# Minibinder design against a cyclic phosphodiesterase-like protein

The target was a cyclic phosphodiesterase-like protein from a Chthoniobacterales bacterium.

Target sequence: MVAFWLMPAVHEAALLDSLVRRLVEEHSAPVFEPHLTLFAGKIAAQPALHALRTVRVRPLYELRVERIGYSDEFTKTFFIQFCHSAELQQLSDALSSSVSASGSYELNPHLSLLYKKLPRRTKAKLASVISVPFRQVNFDRLQVVAGNDHTAQGEDVASWKTLAVRRLNDTL

Starting binder sequence: GAAALMARLSELGRELFRAVLADPEAWFRRSLRGRRRLASQFQNERQFREVEAIAREELRRLRRAR

Modelled complex:
């Protein structure tokens, strides 16, 4: 499994990292880099790295925070939901096309704050007391990550390996 | 200075201030409105002004060292 992640800008990342570390410590969960998944699938590394280098990008993606959410899905345990962005959808589609993906990926712009199997009541309480410190998040790096075929447990999160990073303000 | 302000900030305020000092050029590339949105982590306008003043001095120092 290979994923394309959009990464928060340095100051947003510092705040998101702080929140993630707190939740990880409180719930004994795996640590991870805050990110937004643009596209993921069974893709060979070389096509993904080529797509990373060649895809047309904006120098910055600014996304509006819609809400904090949670679900019974491990990969969407507890997360920030972002409003839809046509620019983000265009980037996701361009990446999918560049790697000749055979399946469809439904872009759901979110940023996870925690990966842990927890009771629904626990997640609901977190959603009621945790506030996001900003109304918008800037994203300025695109990252290719390798992982297991499924992300179902903490070991899967811990196994994520960065293959490459591209800063969006560095044009070809 | 920076140490005295750091001691008075909340946990998230300290994380933001640390990140601002680590890359003041990136901080000031943001518009004032963009900086104020993140600065809601500071308790009040005085703390924000202190962070901005220290960050500007750090930026001047880095530019002189080039």
């Amino acid at each position: 499994m290979v994923a394309f992640w959009l990464m928060p800008a340095v100051h947003e990342a510092a705040l998101l990292d702080s929140l993630v570390r707190r939740l990880v410590e409180e719930h004994s969960a795996p640590v991870f880099e805050p990110h937004l998944t643009l596209f993921a699938g069974k893709i060979a590394a070389q096509p993904a790295l080529h797509a990373l280098r060649t895809v047309r990008v904006r120098p910055l993606y600014e996304l509006r925070v819609e809400r904090i959410g949670y679900s019974d899905e491990f990969t969407k345990t507890f997360f920030i939901q972002f409003c839809h962005s046509a620019e983000l959808q265009q980037l996701s589609d361009a990446l999918s096309s560049s790697v000749s993906a055979s399946g469809s990926y439904e872009l759901n712009p979110h940023l996870s704050l925690l990966y842990k199997k927890l009771p629904r009541r626990t997640k609901a309480k977190l959603a009621s007391v945790i506030s996001v410190p900003f109304r918008q998040v800037n994203f300025d790096r695109l990252q290719v990550v390798a992982g297991n075929d499924h992300t179902a447990q903490g070991e899967d999160v811990a196994s994520w390996k960065t293959l490459a990073v591209r800063r969006l303000n560095d044009t070809l | 200075g920076a140490a005295a302000l750091m001691a008075r900030l909340s946990e998230l305020g300290r994380e933001l201030f640390r990140a601002v000092l680590a890359d003041p050029e990136a901080w000031f590339r943001r518009s004032l409105r963009g900086r104020r949105r993140l600065a809601s982590q500071f308790q009040n306008e005085r703390q924000f002004r202190e962070v901005e003043a220290i960050a500007r001095e750090e930026l001047r120092r880095l530019r002189r060292a080039r």

All structures and binding outcomes described here were computed, and none was measured.

## Candidate 1

Leu12Met/Gly34Gln/Gln43Leu in the binder was predicted to be helpful. Met12 lay against target Leu15 as leucine had, Gln34 added a hydrogen bond to target Asn138, and position 43 still made no lasting contact. Glutamine's reach may have helped, although its effect was not isolated. This candidate became the incumbent, the best design so far and the base for further changes.

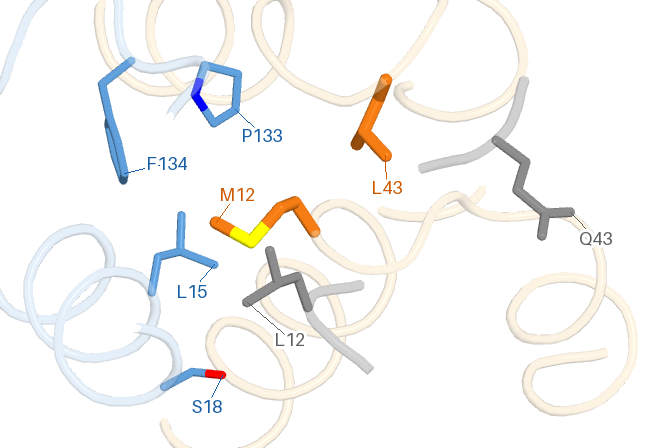
Leu12Met/Gln43Leu, with old side chains gray, new ones orange, and target Leu15, Ser18, Pro133 and Phe134 blue. Each close-up shows one of several predicted models, with close polar atoms joined by dashes; some don't hold up in repeat predictions, and the text doesn't count them.

## Candidate 2

Glu15Pro/Arg37Phe gave a large predicted loss. Glu15 had touched target Ser18, and Arg37 had formed a salt bridge with target Glu62. The candidate could not be placed reliably, perhaps because proline, which lacks a backbone NH, disrupted helix 2.

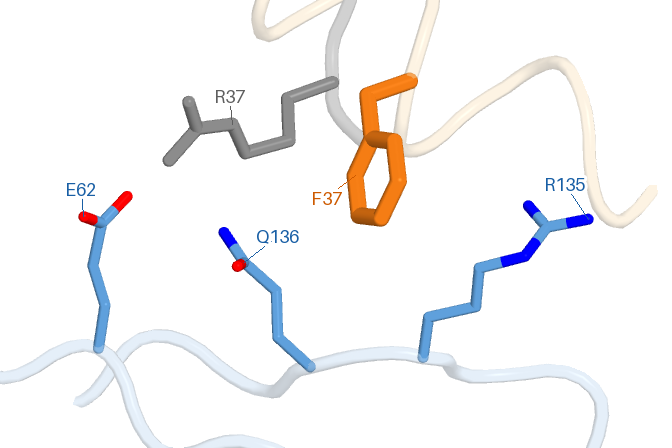
Arg37Phe with target Glu62, Arg135 and Gln136.

## Candidate 3

Arg37Glu/Phe42Ile gave a large predicted gain and was carried forward. Glu37 stayed against target Gln136, while binder Arg33 took over the salt bridge to target Glu62. In the loop, Ile42 kept target Pro133 but gave up phenylalanine's contacts with target Leu15 and Phe134. The charge reversal may have suited the arginine-rich helix 4, but neither change was tested alone.

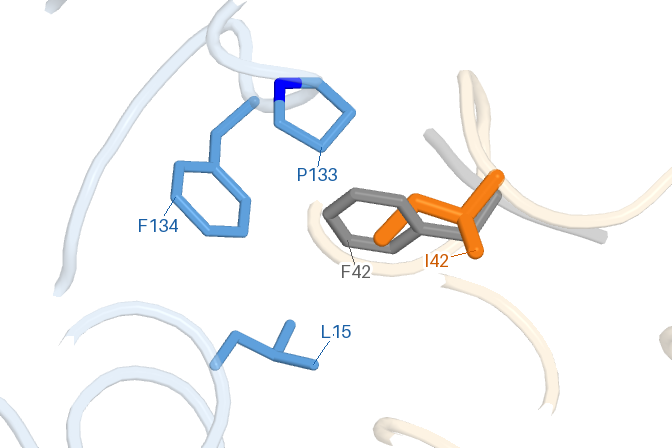
Phe42Ile with target Leu15, Pro133 and Phe134.

## Candidate 4

Leu16Phe/Ala26Ser was predicted to be very harmful. Phe16 still met target Leu15, and position 26 remained at the margin of the interface. However, the binder shifted, and its Asp23 lost a backbone hydrogen bond to target His11. The ring may have been too bulky for leucine's place on helix 2.

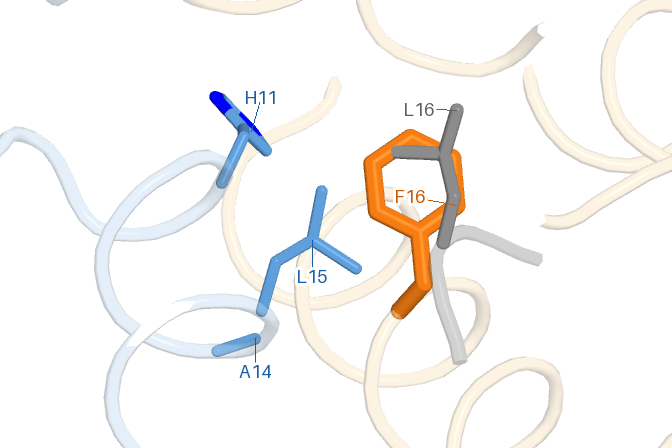
Leu16Phe with target His11, Ala14 and Leu15.

## Candidate 5

Trp27Asn/Arg30His/Gln34Glu brought a large predicted loss, and no dependable binding mode emerged. Trp27 and Arg30 had both rested on target His11, with Arg30 also paired to target Glu12. Gln34 had hydrogen-bonded to target Glu62, which a glutamate might repel.

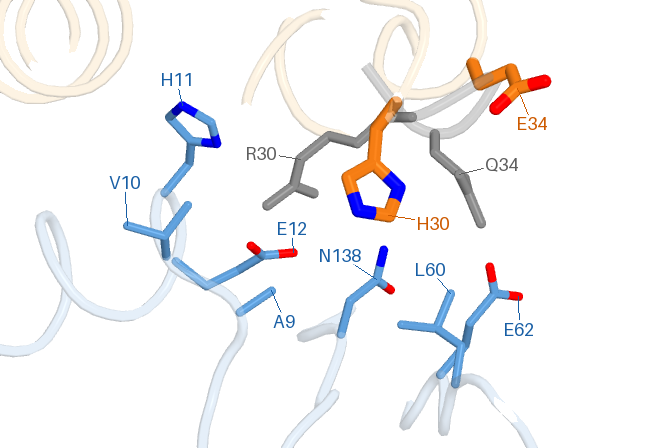
Arg30His/Gln34Glu, overlaid on the incumbent's pose, with target His11, Glu12, Glu62 and Asn138.

## Candidate 6

For Arg30Glu/Arg33Gln, the predicted loss was large. The arginines had formed salt bridges with target Glu12 and Glu62, respectively, and the candidate's position became uncertain. Stripping positive charge from a surface facing these acids was a plausible cause.

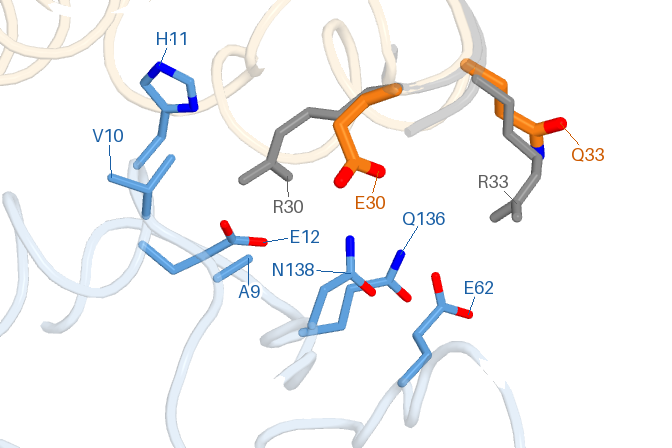
Arg30Glu/Arg33Gln with target His11, Glu12 and Glu62.

## Candidate 7

Glu15Ile/Ser31Pro/Ile42Phe produced a predicted gain and became the incumbent. Where glutamate had met only target Ser18, Ile15 also covered target Ala14 and Leu15. The restored Phe42 reached beyond target Pro133 to Leu15 and Phe134, while loop position 31 stayed out of steady contact. Broader nonpolar packing may have outweighed the loss of backbone hydrogen bonds to target His11.

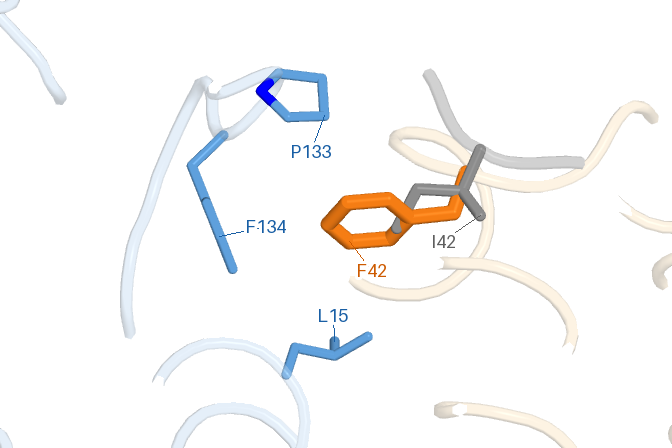
Ile42Phe with target Leu15, Pro133 and Phe134.

## Candidate 8

Arg30Ala/Glu37Asp/Leu38Tyr was predicted to be strongly harmful, yielding no trustworthy complex. Arg30 and Leu38 had both engaged target His11 and Glu12, and Glu37 had leaned on target Gln136. Alanine could not preserve arginine's salt bridge, and tyrosine may have crowded the face of helix 4.

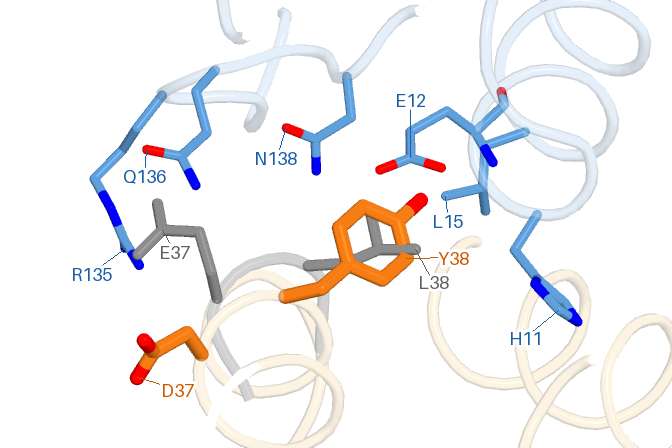
Glu37Asp/Leu38Tyr with target His11, Glu12, Leu15 and Gln136.

## Candidate 9

Met12Arg/Glu37Arg led to a large predicted loss. Met12 had nestled against target Leu15, Leu19 and Phe134, whereas Arg12 only grazed the surface, suggesting that charge suited this greasy patch poorly. Arg37 recovered its salt bridge to target Glu62, but binder Arg33 lost its own.

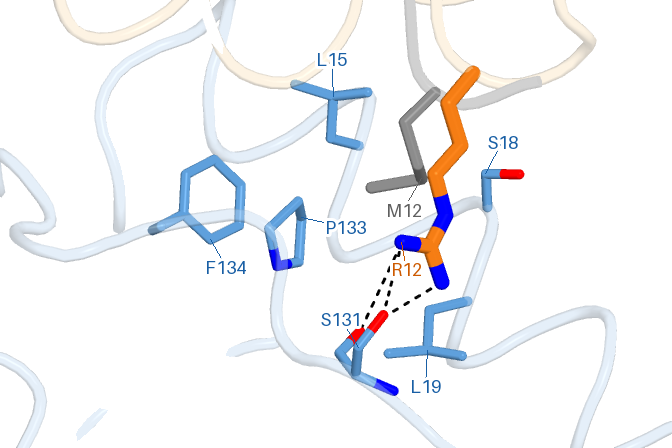
Met12Arg with target Leu15, Leu19, Ser131, Pro133 and Phe134.

## Candidate 10

Ile15Asp/Trp27Thr/Ser40Gln was predicted to be harmful. Asp15 merely brushed target Leu15 and Ser18, where isoleucine had fitted closely, and Gln40 lacked serine's hydrogen bond to target Arg135. Thr27 kept contact with target His11 and added a hydrogen bond to it, apparently too little to compensate.

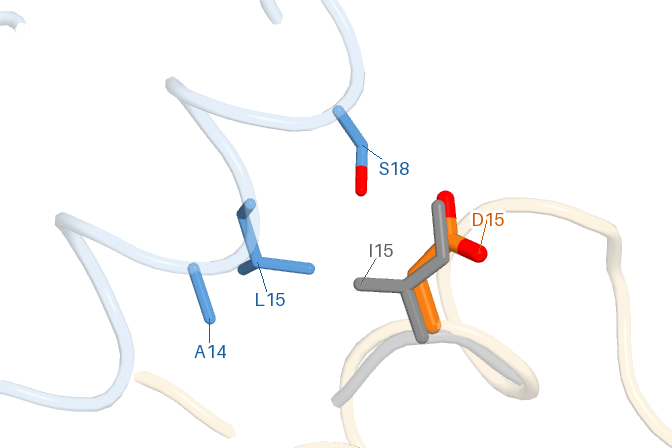
Ile15Asp with target Ala14, Leu15 and Ser18.

## Candidate 11

With Glu37Asn/Leu38Val came a large predicted loss. Asn37 gained a hydrogen bond to target Gln136, while the shorter Val38 kept target Glu12 but no longer reached His11. Both new residues favor helices less than the old ones, which may have weakened helix 4. The contacts alone did not explain so large an effect.

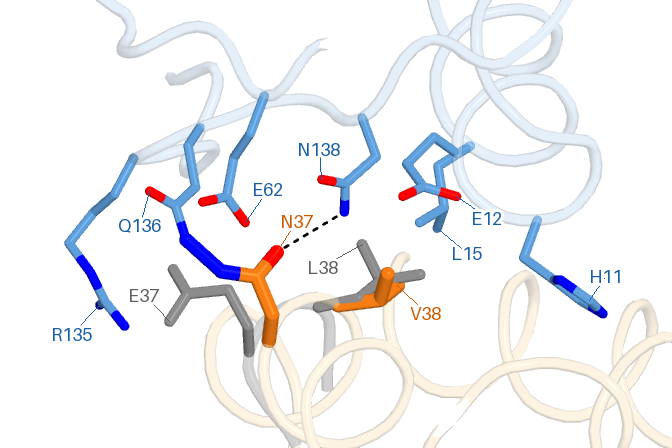
Glu37Asn/Leu38Val with target His11, Glu12, Arg135 and Gln136.

## Candidate 12

Leu38Met/Ser40Asn was predicted to be helpful, and both changes were kept. Met38 retained leucine's contacts with target His11 and Glu12 and extended to target Phe134. Asn40 gave up the hydrogen bond to target Arg135, while binder Ala19 regained its backbone bond to target His11. Flexible methionine may have let the binder settle more comfortably.

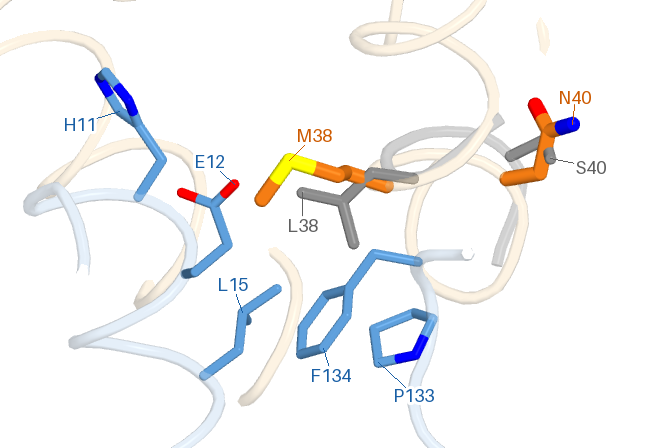
Leu38Met/Ser40Asn, with the old binder overlaid on the new pose, and target His11, Glu12 and Phe134.

## Candidate 13

Arg30Tyr/Met38Leu/Phe48Tyr resulted in a large predicted loss. Tyr30 stayed on target His11 and reached target Ala9, Asp140 and Leu172, but the salt bridge to target Glu12 vanished and the binder moved. Leu38 lost target Phe134, and position 48 had no stable contact before or after. The new contacts seemed a poor substitute for the old.

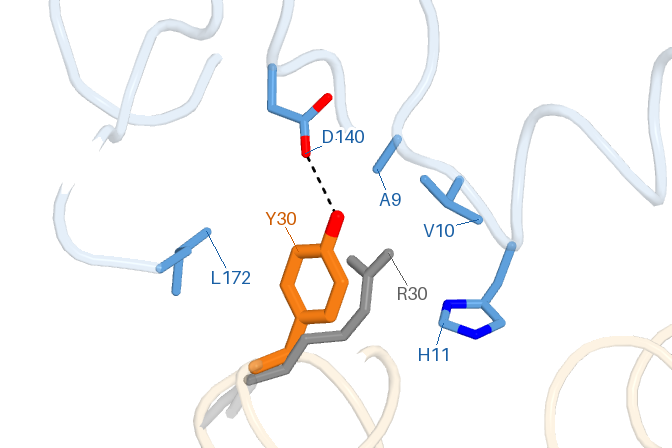
Arg30Tyr, with the old binder overlaid on the new pose, and target Ala9, His11, Asp140 and Leu172.

## Candidate 14

Asp23Glu/Met38Leu was predicted to be very harmful. Glu23 preserved the loop's backbone bond to target His11 and added contact with target Val10. Leu38 exchanged target His11 for Leu15, and binder Arg30 also let go of that histidine. A looser hold on target His11 may explain why such conservative changes cost so much.

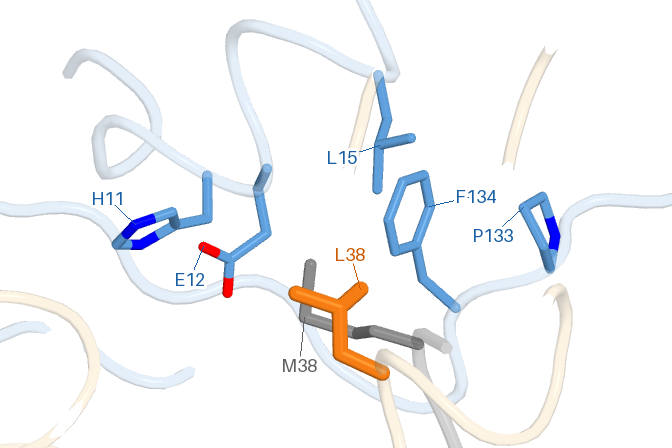
Met38Leu with target His11, Glu12, Leu15 and Phe134.

## Candidate 15

Arg30Tyr/Glu37Lys/Met38Leu gave a predicted loss. In a shifted pose, Tyr30 again bonded to target Asp140 and lacked the bridge to target Glu12, while Leu38 traded target Phe134 for Leu15. The incumbent's Glu37 had engaged both the backbone and the charge of target Arg135. Lys37 paired with target Glu62 instead, possibly a partial replacement.

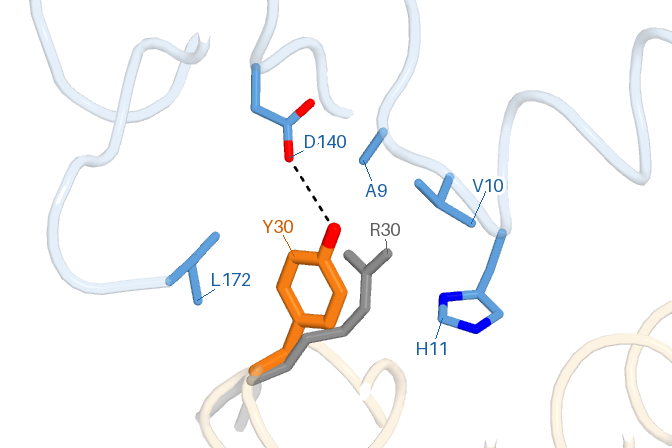
Arg30Tyr, with the old binder superposed on the new pose, and target His11, Asp140 and Leu172.

## Candidate 16

Ala19Gly/Ala26Ser was predicted to be harmful. Ala19 had sat against target Val10 and His11, with a backbone hydrogen bond to the latter, but Gly19 scarcely reached either. Position 26 remained peripheral. Removing the methyl group at 19 probably sacrificed both close packing and helix stability.

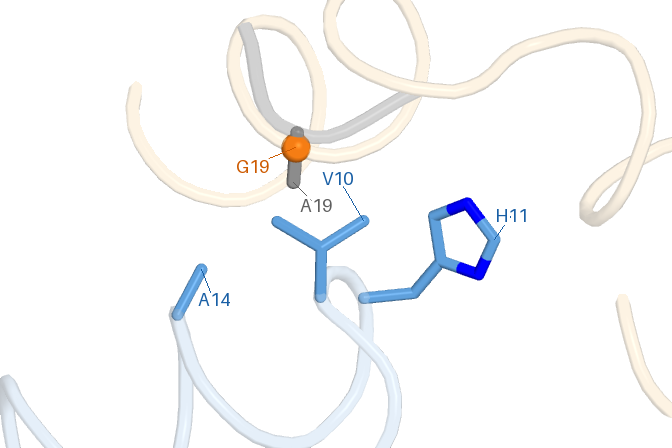
Ala19Gly with target Val10, His11 and Ala14.

## Candidate 17

Leu16Ile/Arg30Ser showed a large predicted loss, leaving the binder's placement unresolved. Serine was presumably too short to replace arginine at target His11 and Glu12, and it carried no charge. Isoleucine, branched nearer the backbone, may also have fitted target Leu15 less well than Leu16 had.

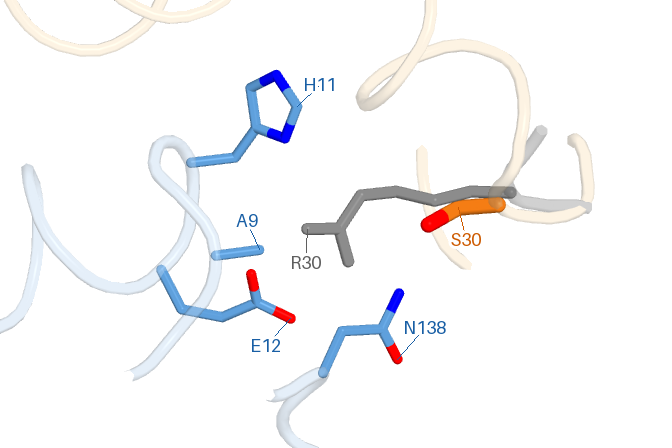
Arg30Ser, overlaid on the incumbent's pose, with target Ala9, His11, Glu12 and Asn138.

## Candidate 18

Arg30Ile/Phe42Leu was predicted to be severely harmful, with no convincing bound arrangement. Isoleucine's side chain could supply neither the hydrogen bond to target His11 nor the salt bridge to target Glu12. Any cost of removing the Phe42 ring from target Leu15 and Pro133 could not be separated from this.

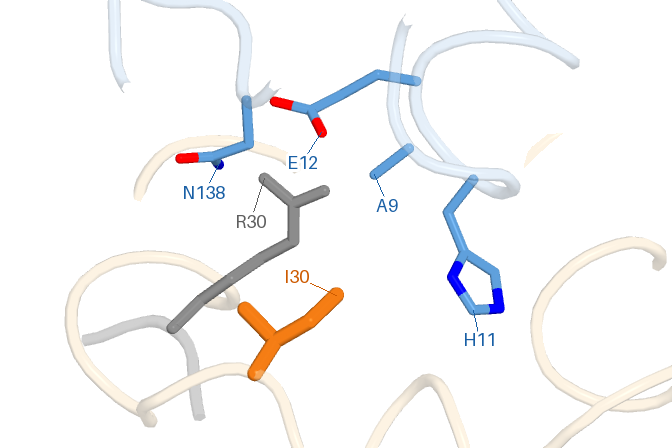
Arg30Ile with target Ala9, His11, Glu12 and Asn138.

## Final design and lessons

Candidate 12 was the best overall, with a confidently modelled interface and a large predicted gain over the start. It carried Leu12Met/Glu15Ile/Ser31Pro/Gly34Gln/Arg37Glu/Leu38Met/Ser40Asn/Gln43Leu.

Final binder sequence: GAAALMARLSEMGRILFRAVLADPEAWFRRPLRQRREMANQFLNERQFREVEAIAREELRRLRRAR

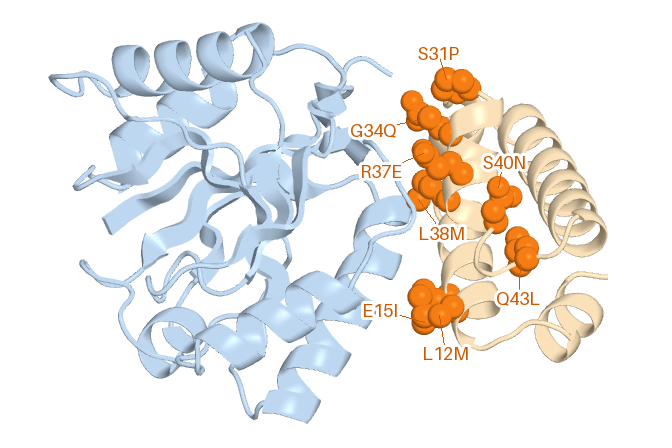
The final complex, with the target pale blue, the binder pale orange, and side chains that differ from the start as orange spheres.

Changes always came in groups, so preferences at single positions remained inferences. The predictions favored surrounding target His11 with binder Ala19, Asp23, Trp27, Arg30 and Met38. Arg30 also paired with target Glu12, and every candidate that replaced it lost ground.

Along binder helix 2, they favored nonpolar Met12, Ile15 and Leu16 against target Ala14, Leu15 and Ser18, flanked by binder Glu11 pairing with target Arg22. On helix 4, they favored neutral, polar Gln34 at target Glu62, acidic Glu37 at target Arg135, and flexible Met38 reaching target Phe134. Binder position 42 suited a hydrophobic side chain over target Pro133, with both phenylalanine and isoleucine appearing in predicted gains.

On the binder, the predictions argued against arginine at 12, proline or aspartate at 15, an aromatic or beta-branched residue at 16, glycine at 19, valine or tyrosine at 38, and giving up Glu37 or Arg30.